# Designing a nanobody against a Moraxella antidote protein

The target is a putative addiction module antidote protein from Moraxella.

Target sequence: MKTPTEFNVFDYFDTDDEILDYLNDCYNDADERLFVSAIGHLMKKKGVAEVSRLTGLNRESLYKTINGTTSPSWDTMMRILKALDIGFTIKFNQHDACHAYNA

Starting nanobody: DVQLQASGGGSVQAGGSLRLSCVASQNIGDGDVYGWYRQVPGSQRERVALITLRSKYFAGSVEGRFTISRDNAKNSIYLQMNNLKPEDSAVYYCRAANSYEYWGQGTQVTVSS

Backbone model:
Amino acid sequence: MKTPTEFNVFDYFDTDDEILDYLNDCYNDADERLFVSAIGHLMKKKGVAEVSRLTGLNRESLYKTINGTTSPSWDTMMRILKALDIGFTIKFNQHDACHAYNA
Amino acid sequence: DVQLQASGGGSVQAGGSLRLSCVASQNIGDGDVYGWYRQVPGSQRERVALITLRSKYFAGSVEGRFTISRDNAKNSIYLQMNNLKPEDSAVYYCRAANSYEYWGQGTQVTVSS
Repeated sequence: MKTPTEFNVFDYFDTDDEILDYLNDCYNDADERLFVSAIGHLMKKKGVAEVSRLTGLNRESLYKTINGTTSPSWDTMMRILKALDIGFTIKFNQHDACHAYNA
Repeated sequence: DVQLQASGGGSVQAGGSLRLSCVASQNIGDGDVYGWYRQVPGSQRERVALITLRSKYFAGSVEGRFTISRDNAKNSIYLQMNNLKPEDSAVYYCRAANSYEYWGQGTQVTVSS
């Protein structure tokens, strides 16, 4: 079961900054499935067997995420992101001078 | 089956402009990546411009002179090439990717000094 010349969007980026920009665009899109799909493509590029080894998740579980048949649990997503060397920086989306928290 | 048809090449003098078009036979899908590449004989095909969901990228040698856009209603990708230089002479190829990789036929751009 191999589809020759399969698409992987990340083969078309030249730099890590381009990859990160694309991931952020997918993450911030109204369609939440775009981010999960982008992570799926990264897993395929790294190798699903290698991600399985790094995360401790079986290949069937990883393919469900890649195929978009289920929303991954937070634990599953965090394990995958860690295996892909991707992290989050938490910040407020506040642009108003009047803050929700007292100074 | 998706076909890409590239057009708009031709001959111009240095400083001139050309607009390349690439028409896809059907909608390629959300999240797809589109680009323009160029090749001179004996060299590798090099990326000139790339457009994604919200981002555009350009080779350093064309930055500020070329722009890329797409019109999803027409399944079309455009490369506007301004202030052309002789070193921009090449065969230009459009590319689209979704489940499979697609390339258009090349269109020749020739810039005379």

The site includes the target's N-terminal loop (P4 to F7), its hydrophobic and aromatic residues V9, Y12, F13, Y22, C26 and L34, and its acidic residues D14, E18, D21, D25 and D29.

Numbering is sequential, not by antibody convention, and residues belong to the nanobody unless marked as the target's. Each variant is compared with its parent, the best design so far. Nothing here is assayed: all structures and effects on binding are a model's predictions.

## G31N and L53P

What do asparagine in CDR1 and proline in CDR2 do?

Prediction: The pair is expected to hurt and is dropped. In the parent, G31's backbone hydrogen-bonds to target Y22, and L53 rests against target D25, C26 and L34. Proline may spoil that packing, but the variant cannot be placed reliably.

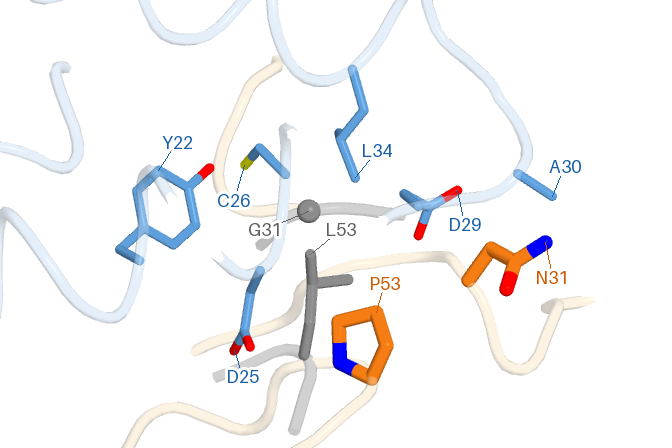
L53P and G31N near target Y22, D25, C26 and L34, with old side chains gray, new ones orange and target residues blue. The close-ups each come from a single predicted structure, whose polar contacts are dashed; the description keeps to bonds found in a majority of the models.

## V33P and T52Y

How does a CDR1 proline fare with a CDR2 tyrosine?

Prediction: The modelled interaction gets weaker, so the parent stays. V33 originally meets target V9, and T52 meets target F13 and Y22. Tyrosine might crowd those rings, though the new arrangement is uncertain.

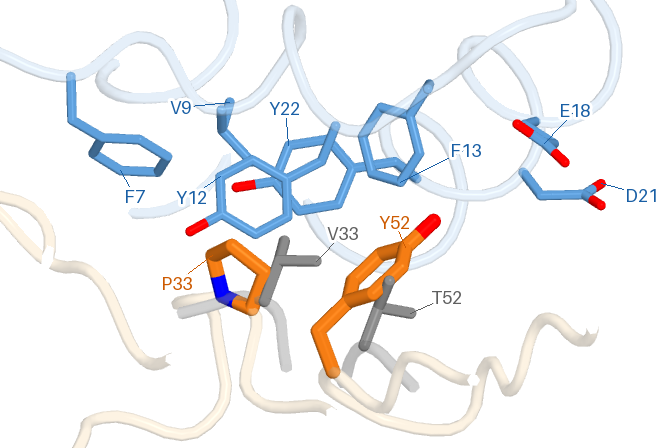
T52Y and V33P near target V9, F13 and Y22.

## L50A and R54I

What if CDR2 loses a leucine and an arginine?

Prediction: This is predicted to diminish binding and is not kept. L50 contacts target F13, while R54 forms a salt bridge with target D29. No dependable pose emerges, but alanine offers less hydrophobic surface and isoleucine cannot pair with an acid.

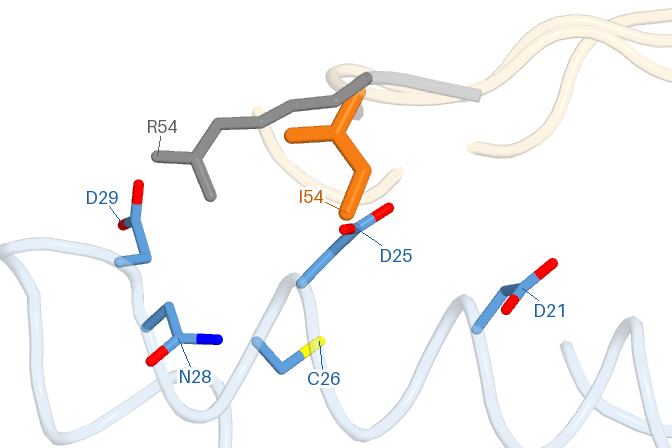
R54I overlaid on the parent's pose, near target D25 and D29.

## V33M and Y57N

What about methionine in CDR1 and asparagine in CDR2?

Prediction: They are expected to hurt, and the parent stands. Methionine lengthens the side chain facing target V9. Asparagine replaces a tyrosine that lies against target E18 and hydrogen-bonds to target D21. It may be too short for both jobs, although the variant's contacts are unresolved.

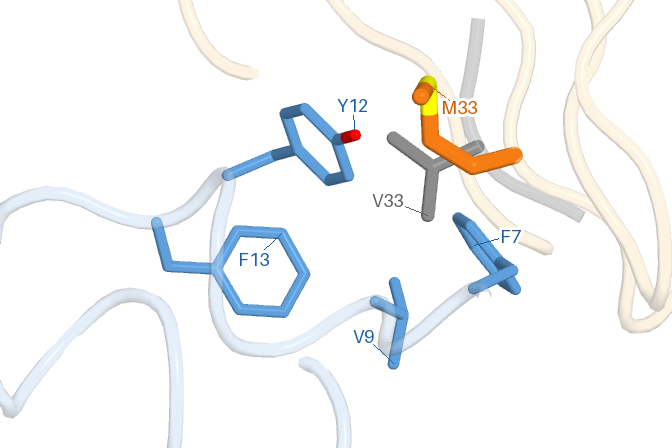
V33M near target F7, V9, Y12 and F13.

## R54I and N98L

How does R54I fare alongside a CDR3 leucine?

Prediction: Modelled binding weakens, and both are discarded. N98 only grazes target F7 in the parent. Losing R54's salt bridge to target D29 is again a possible cause, with no trustworthy pose to support it.

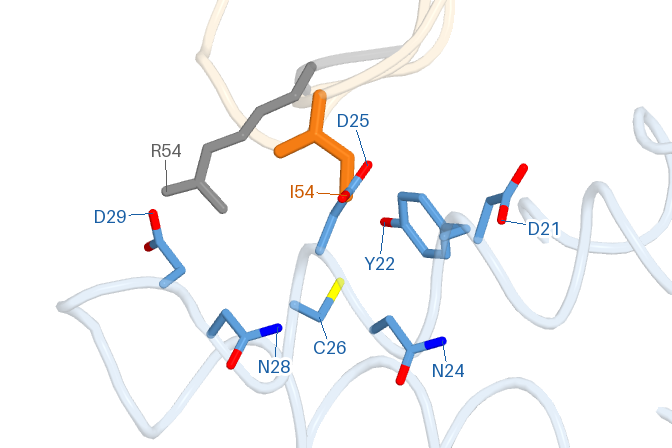
R54I overlaid on the parent's pose, near target D25, N28 and D29.

## Y100F and E101M

What if CDR3 becomes less polar?

Prediction: Expected binding is about the same, so the parent stays. The ring at 100 shifts from target T5 to P4, and M101 loses glutamate's faint contact with target T5. A96 gains a backbone hydrogen bond to target Y12. These small changes may balance out.

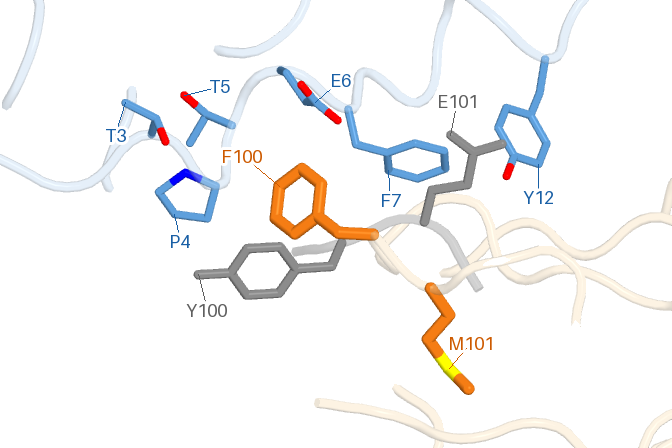
Y100F and E101M near target P4, T5 and Y12.

## V33D and E101D

What does aspartate do in CDR1 and CDR3?

Prediction: The pair is predicted to diminish binding and is set aside. V33D puts a charge where valine meets hydrophobic target V9, plausibly costing more than shortening the scarcely engaged E101. The variant's placement is uncertain.

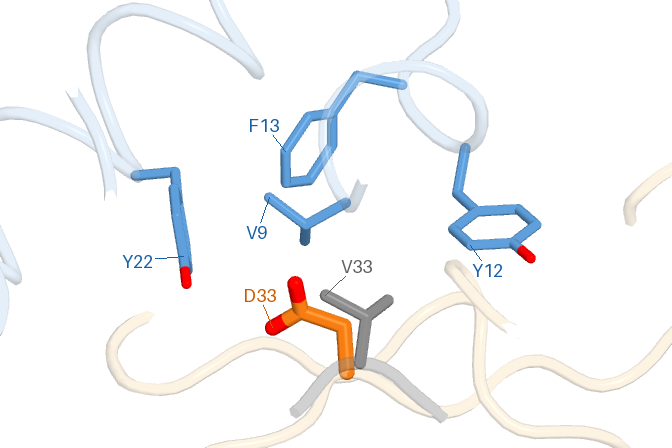
V33D overlaid on the parent's pose, near target V9, Y12 and F13.

## A97G and S99K

What follows from glycine and lysine in CDR3?

Prediction: The modelled interaction gets much stronger, and this variant becomes the parent. G97 only brushes target F7 and Y12, where alanine sat snugly, and K99 keeps the backbone hydrogen bond with target F7. E101 now lies against target T5, with a new hydrogen bond between their backbones. Glycine's flexibility may let CDR3 align with the target loop, but neither substitution is tested alone.

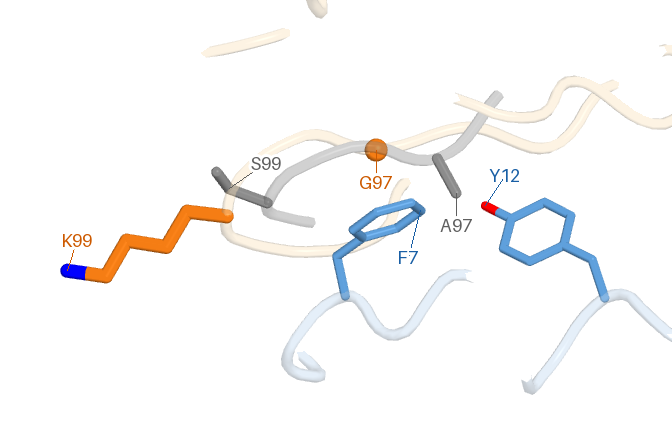
S99K and A97G near target F7 and Y12.

## R95M and Y100F

What if CDR3 sheds a charge and a hydroxyl?

Prediction: This is expected to hurt and is dropped. M95 still meets target Y12, and F100 adds target E6 to its neighbours P4 and T5. Despite new packing elsewhere, hydrogen bonds from G31 to target Y22 and Y57 to target D21 disappear, as does V33's contact with target Y12. Those losses may outweigh the gains.

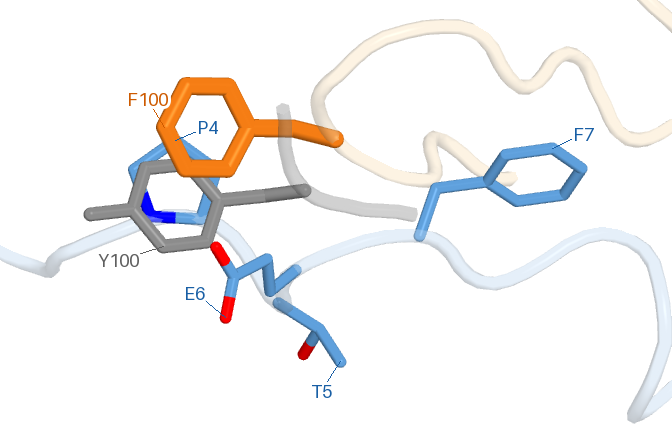
Y100F near target P4, T5 and E6.

## Y100F and E101S

How does Y100F fare with a neighbouring serine?

Prediction: Computed binding weakens, so the parent remains. F100 retains its contacts with target P4 and T5. S101 keeps the backbone bond to target T5 and gains a hydrogen bond to target Y12, but no longer nestles against that threonine. The contacts offer no clear explanation.

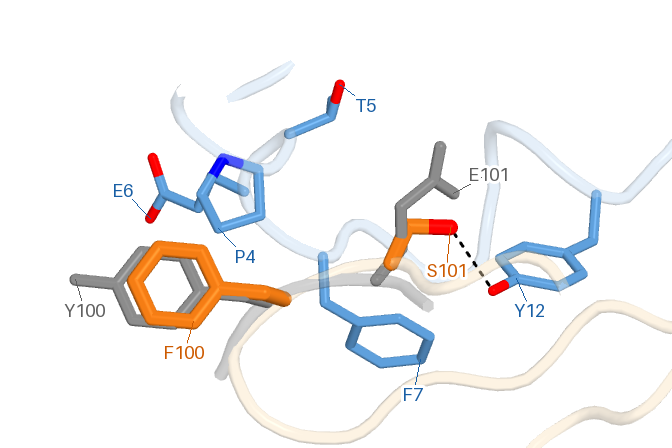
E101S and Y100F near target P4, T5 and Y12.

## S55L and Y100F

What if Y100F comes with a CDR2 leucine?

Prediction: The pair is predicted to diminish binding and is not kept. F100's contacts are unchanged. Leucine trades serine's hydrogen bond to target D25 for nonpolar contact with target D21 and D25, probably a poor match for acids. G31 and Y57 also lose their hydrogen bonds, although R54 gains a salt bridge to target D25.

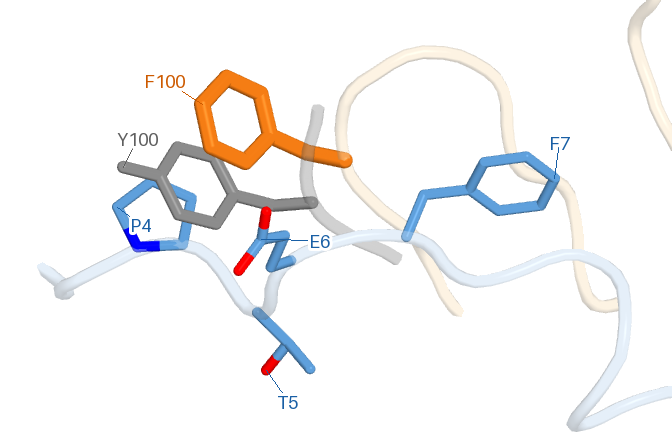
Y100F near target P4, T5, E6 and F7.

## R54D and E101D

What does reversing a CDR2 charge while shortening E101 do?

Prediction: The modelled interaction gets weaker, and the parent stands. D54 loses the salt bridge to target D29 and sits near target D25, suggesting repulsion. D101 keeps its contacts with target T5 and adds a hydrogen bond to target Y12, while those from G31 and Y57 vanish.

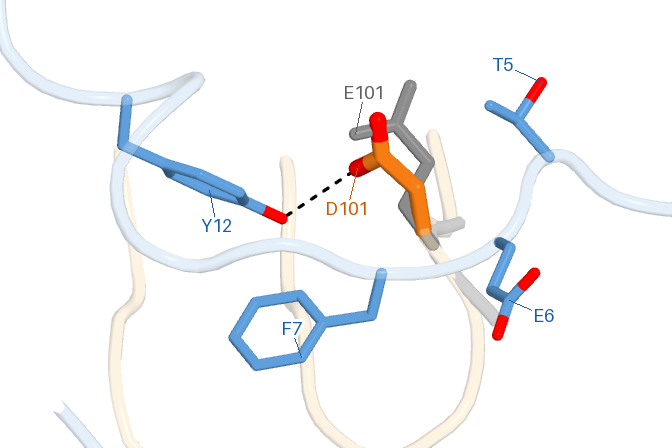
E101D near target T5 and Y12.

## G35F and Y100S

What if CDR1 gains a ring and CDR3 loses one?

Prediction: This is expected to hurt badly and is discarded. G35 sits at the edge of contact with target Y12, where phenylalanine may not fit. Serine removes the ring that covers target P4 and T5. Without a reliable pose, either explanation is tentative.

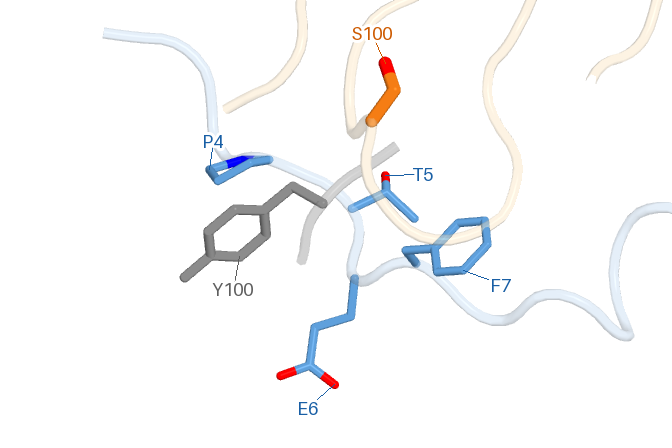
Y100S overlaid on the parent's pose, near target P4 and T5.

## S55R and Y57I

How do arginine and isoleucine fare in CDR2?

Prediction: They are predicted to boost binding and are carried forward. R55 replaces serine's hydrogen bond to target D25 with salt bridges to target D21 and D25. I57 gives up tyrosine's bond to target D21, stays against target E18 and reaches target F13. Charge pairing and hydrophobic contact may both contribute.

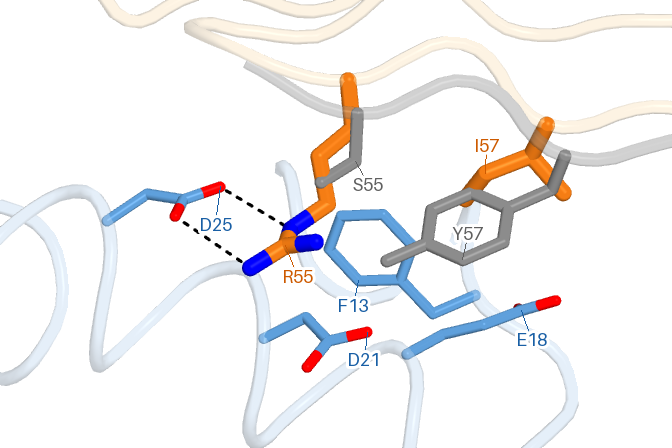
S55R and Y57I near target F13, E18, D21 and D25.

## R55L and K99H

What about leucine in CDR2 with histidine in CDR3?

Prediction: The modelled interaction gets much weaker, so the parent stays. L55 touches target D21 and Y22 and makes a backbone hydrogen bond to target D25, but the salt bridges are gone. H99 preserves the backbone bond with target F7. The lost charge pairing is the likelier cause, though R47 and T52 also lose some packing.

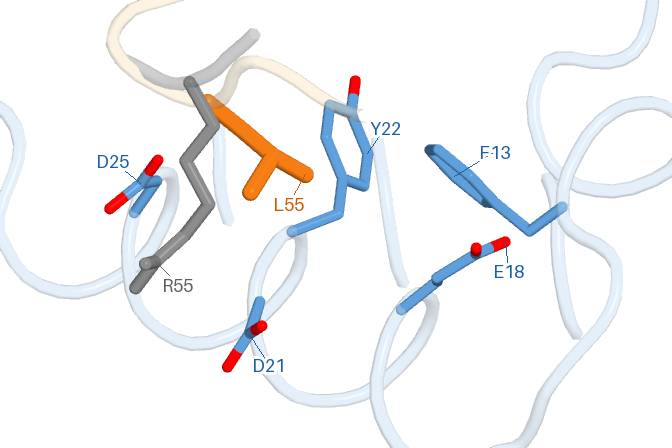
R55L near target D21, Y22 and D25.

## Y34S and L53F

What if CDR1 loses a ring and CDR2 gains one?

Prediction: This is expected to help, and the variant becomes the parent. F53 keeps leucine's contacts with target D25, C26, D29 and L34 and adds target Y22. S34 grazes target Y12, where tyrosine had no lasting contact. The larger ring at 53 may fill its patch better, but its effect is not isolated.

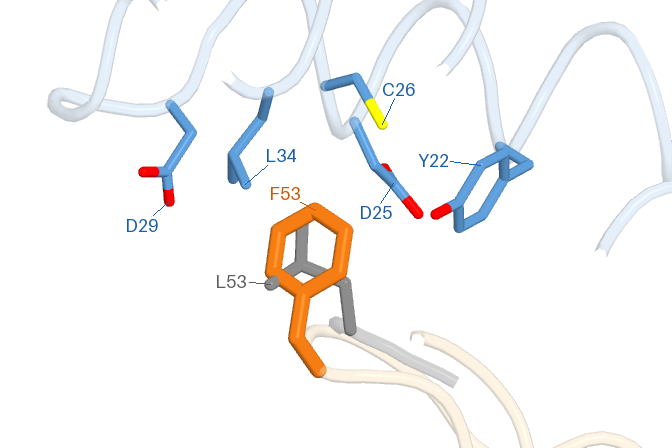
L53F near target Y22, D25, C26, D29 and L34.

## R54K and K99F

What do a CDR2 lysine and a CDR3 phenylalanine change?

Prediction: Modelled binding holds about level, and the parent is retained. K54 stays positive and lies against target D25, as arginine does. F99 keeps the bond to target F7, which uses the backbone and so may tolerate very different side chains.

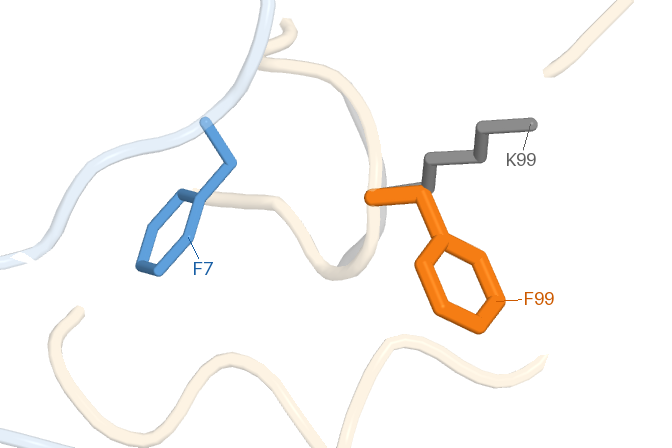
K99F near target F7.

## S34P and Y100H

How does a CDR1 proline fare with a CDR3 histidine?

Prediction: The pair is predicted to diminish binding sharply and is dropped. P34 loses the light contact with target Y12, and neighbouring V33 separates from target F7 and Y12. H100 only skims target P4 to F7, whereas tyrosine rests on target P4. Proline may distort CDR1 while histidine loosens CDR3's hold.

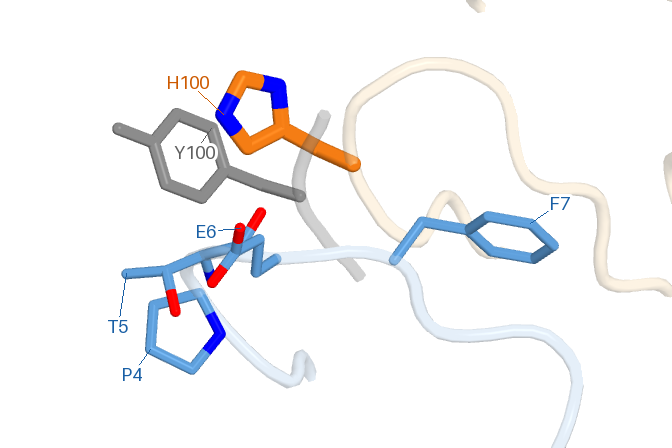
Y100H near target P4, T5, E6 and F7.

## What this target wants from a binder

The best design carries Y34S, L53F, S55R, Y57I, A97G and S99K. It is predicted to bind far better than the start, with a confidently modelled interface.

Final nanobody: DVQLQASGGGSVQAGGSLRLSCVASQNIGDGDVSGWYRQVPGSQRERVALITFRRKIFAGSVEGRFTISRDNAKNSIYLQMNNLKPEDSAVYYCRAGNKYEYWGQGTQVTVSS

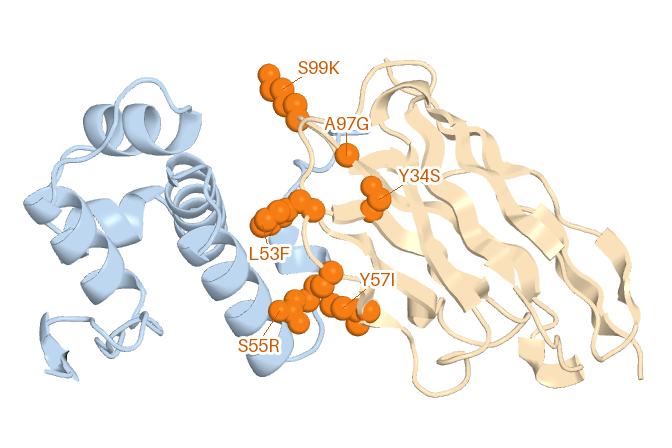
The final complex, with the target pale blue, the nanobody pale orange and the changed side chains as orange spheres.

The predictions favor positive charge facing the target's acids: framework R47 at target D14 and E18, R55 at target D21 and D25, and arginine or lysine at 54. They also favor close packing on the target's hydrophobic residues, with V33 at target F7, V9 and Y12, and F53 at target Y22, C26 and L34. The binder's L50, T52 and I57 gather around target F13, and R95 leans on target Y12.

In CDR3, they favor backbone hydrogen bonds from positions 99 and 101 to target F7 and T5, seen together once G97 and K99 arrive. Position 99 appears to accept lysine or phenylalanine, while Y100 and E101 are best retained.

Variants fare worse in the model with an acid at 33 or 54, isoleucine at 54, leucine at 55, a bulky ring at 35 or 52, or proline at 33, 34 or 53. Because every substitution comes with a partner, these preferences at single positions remain inferences.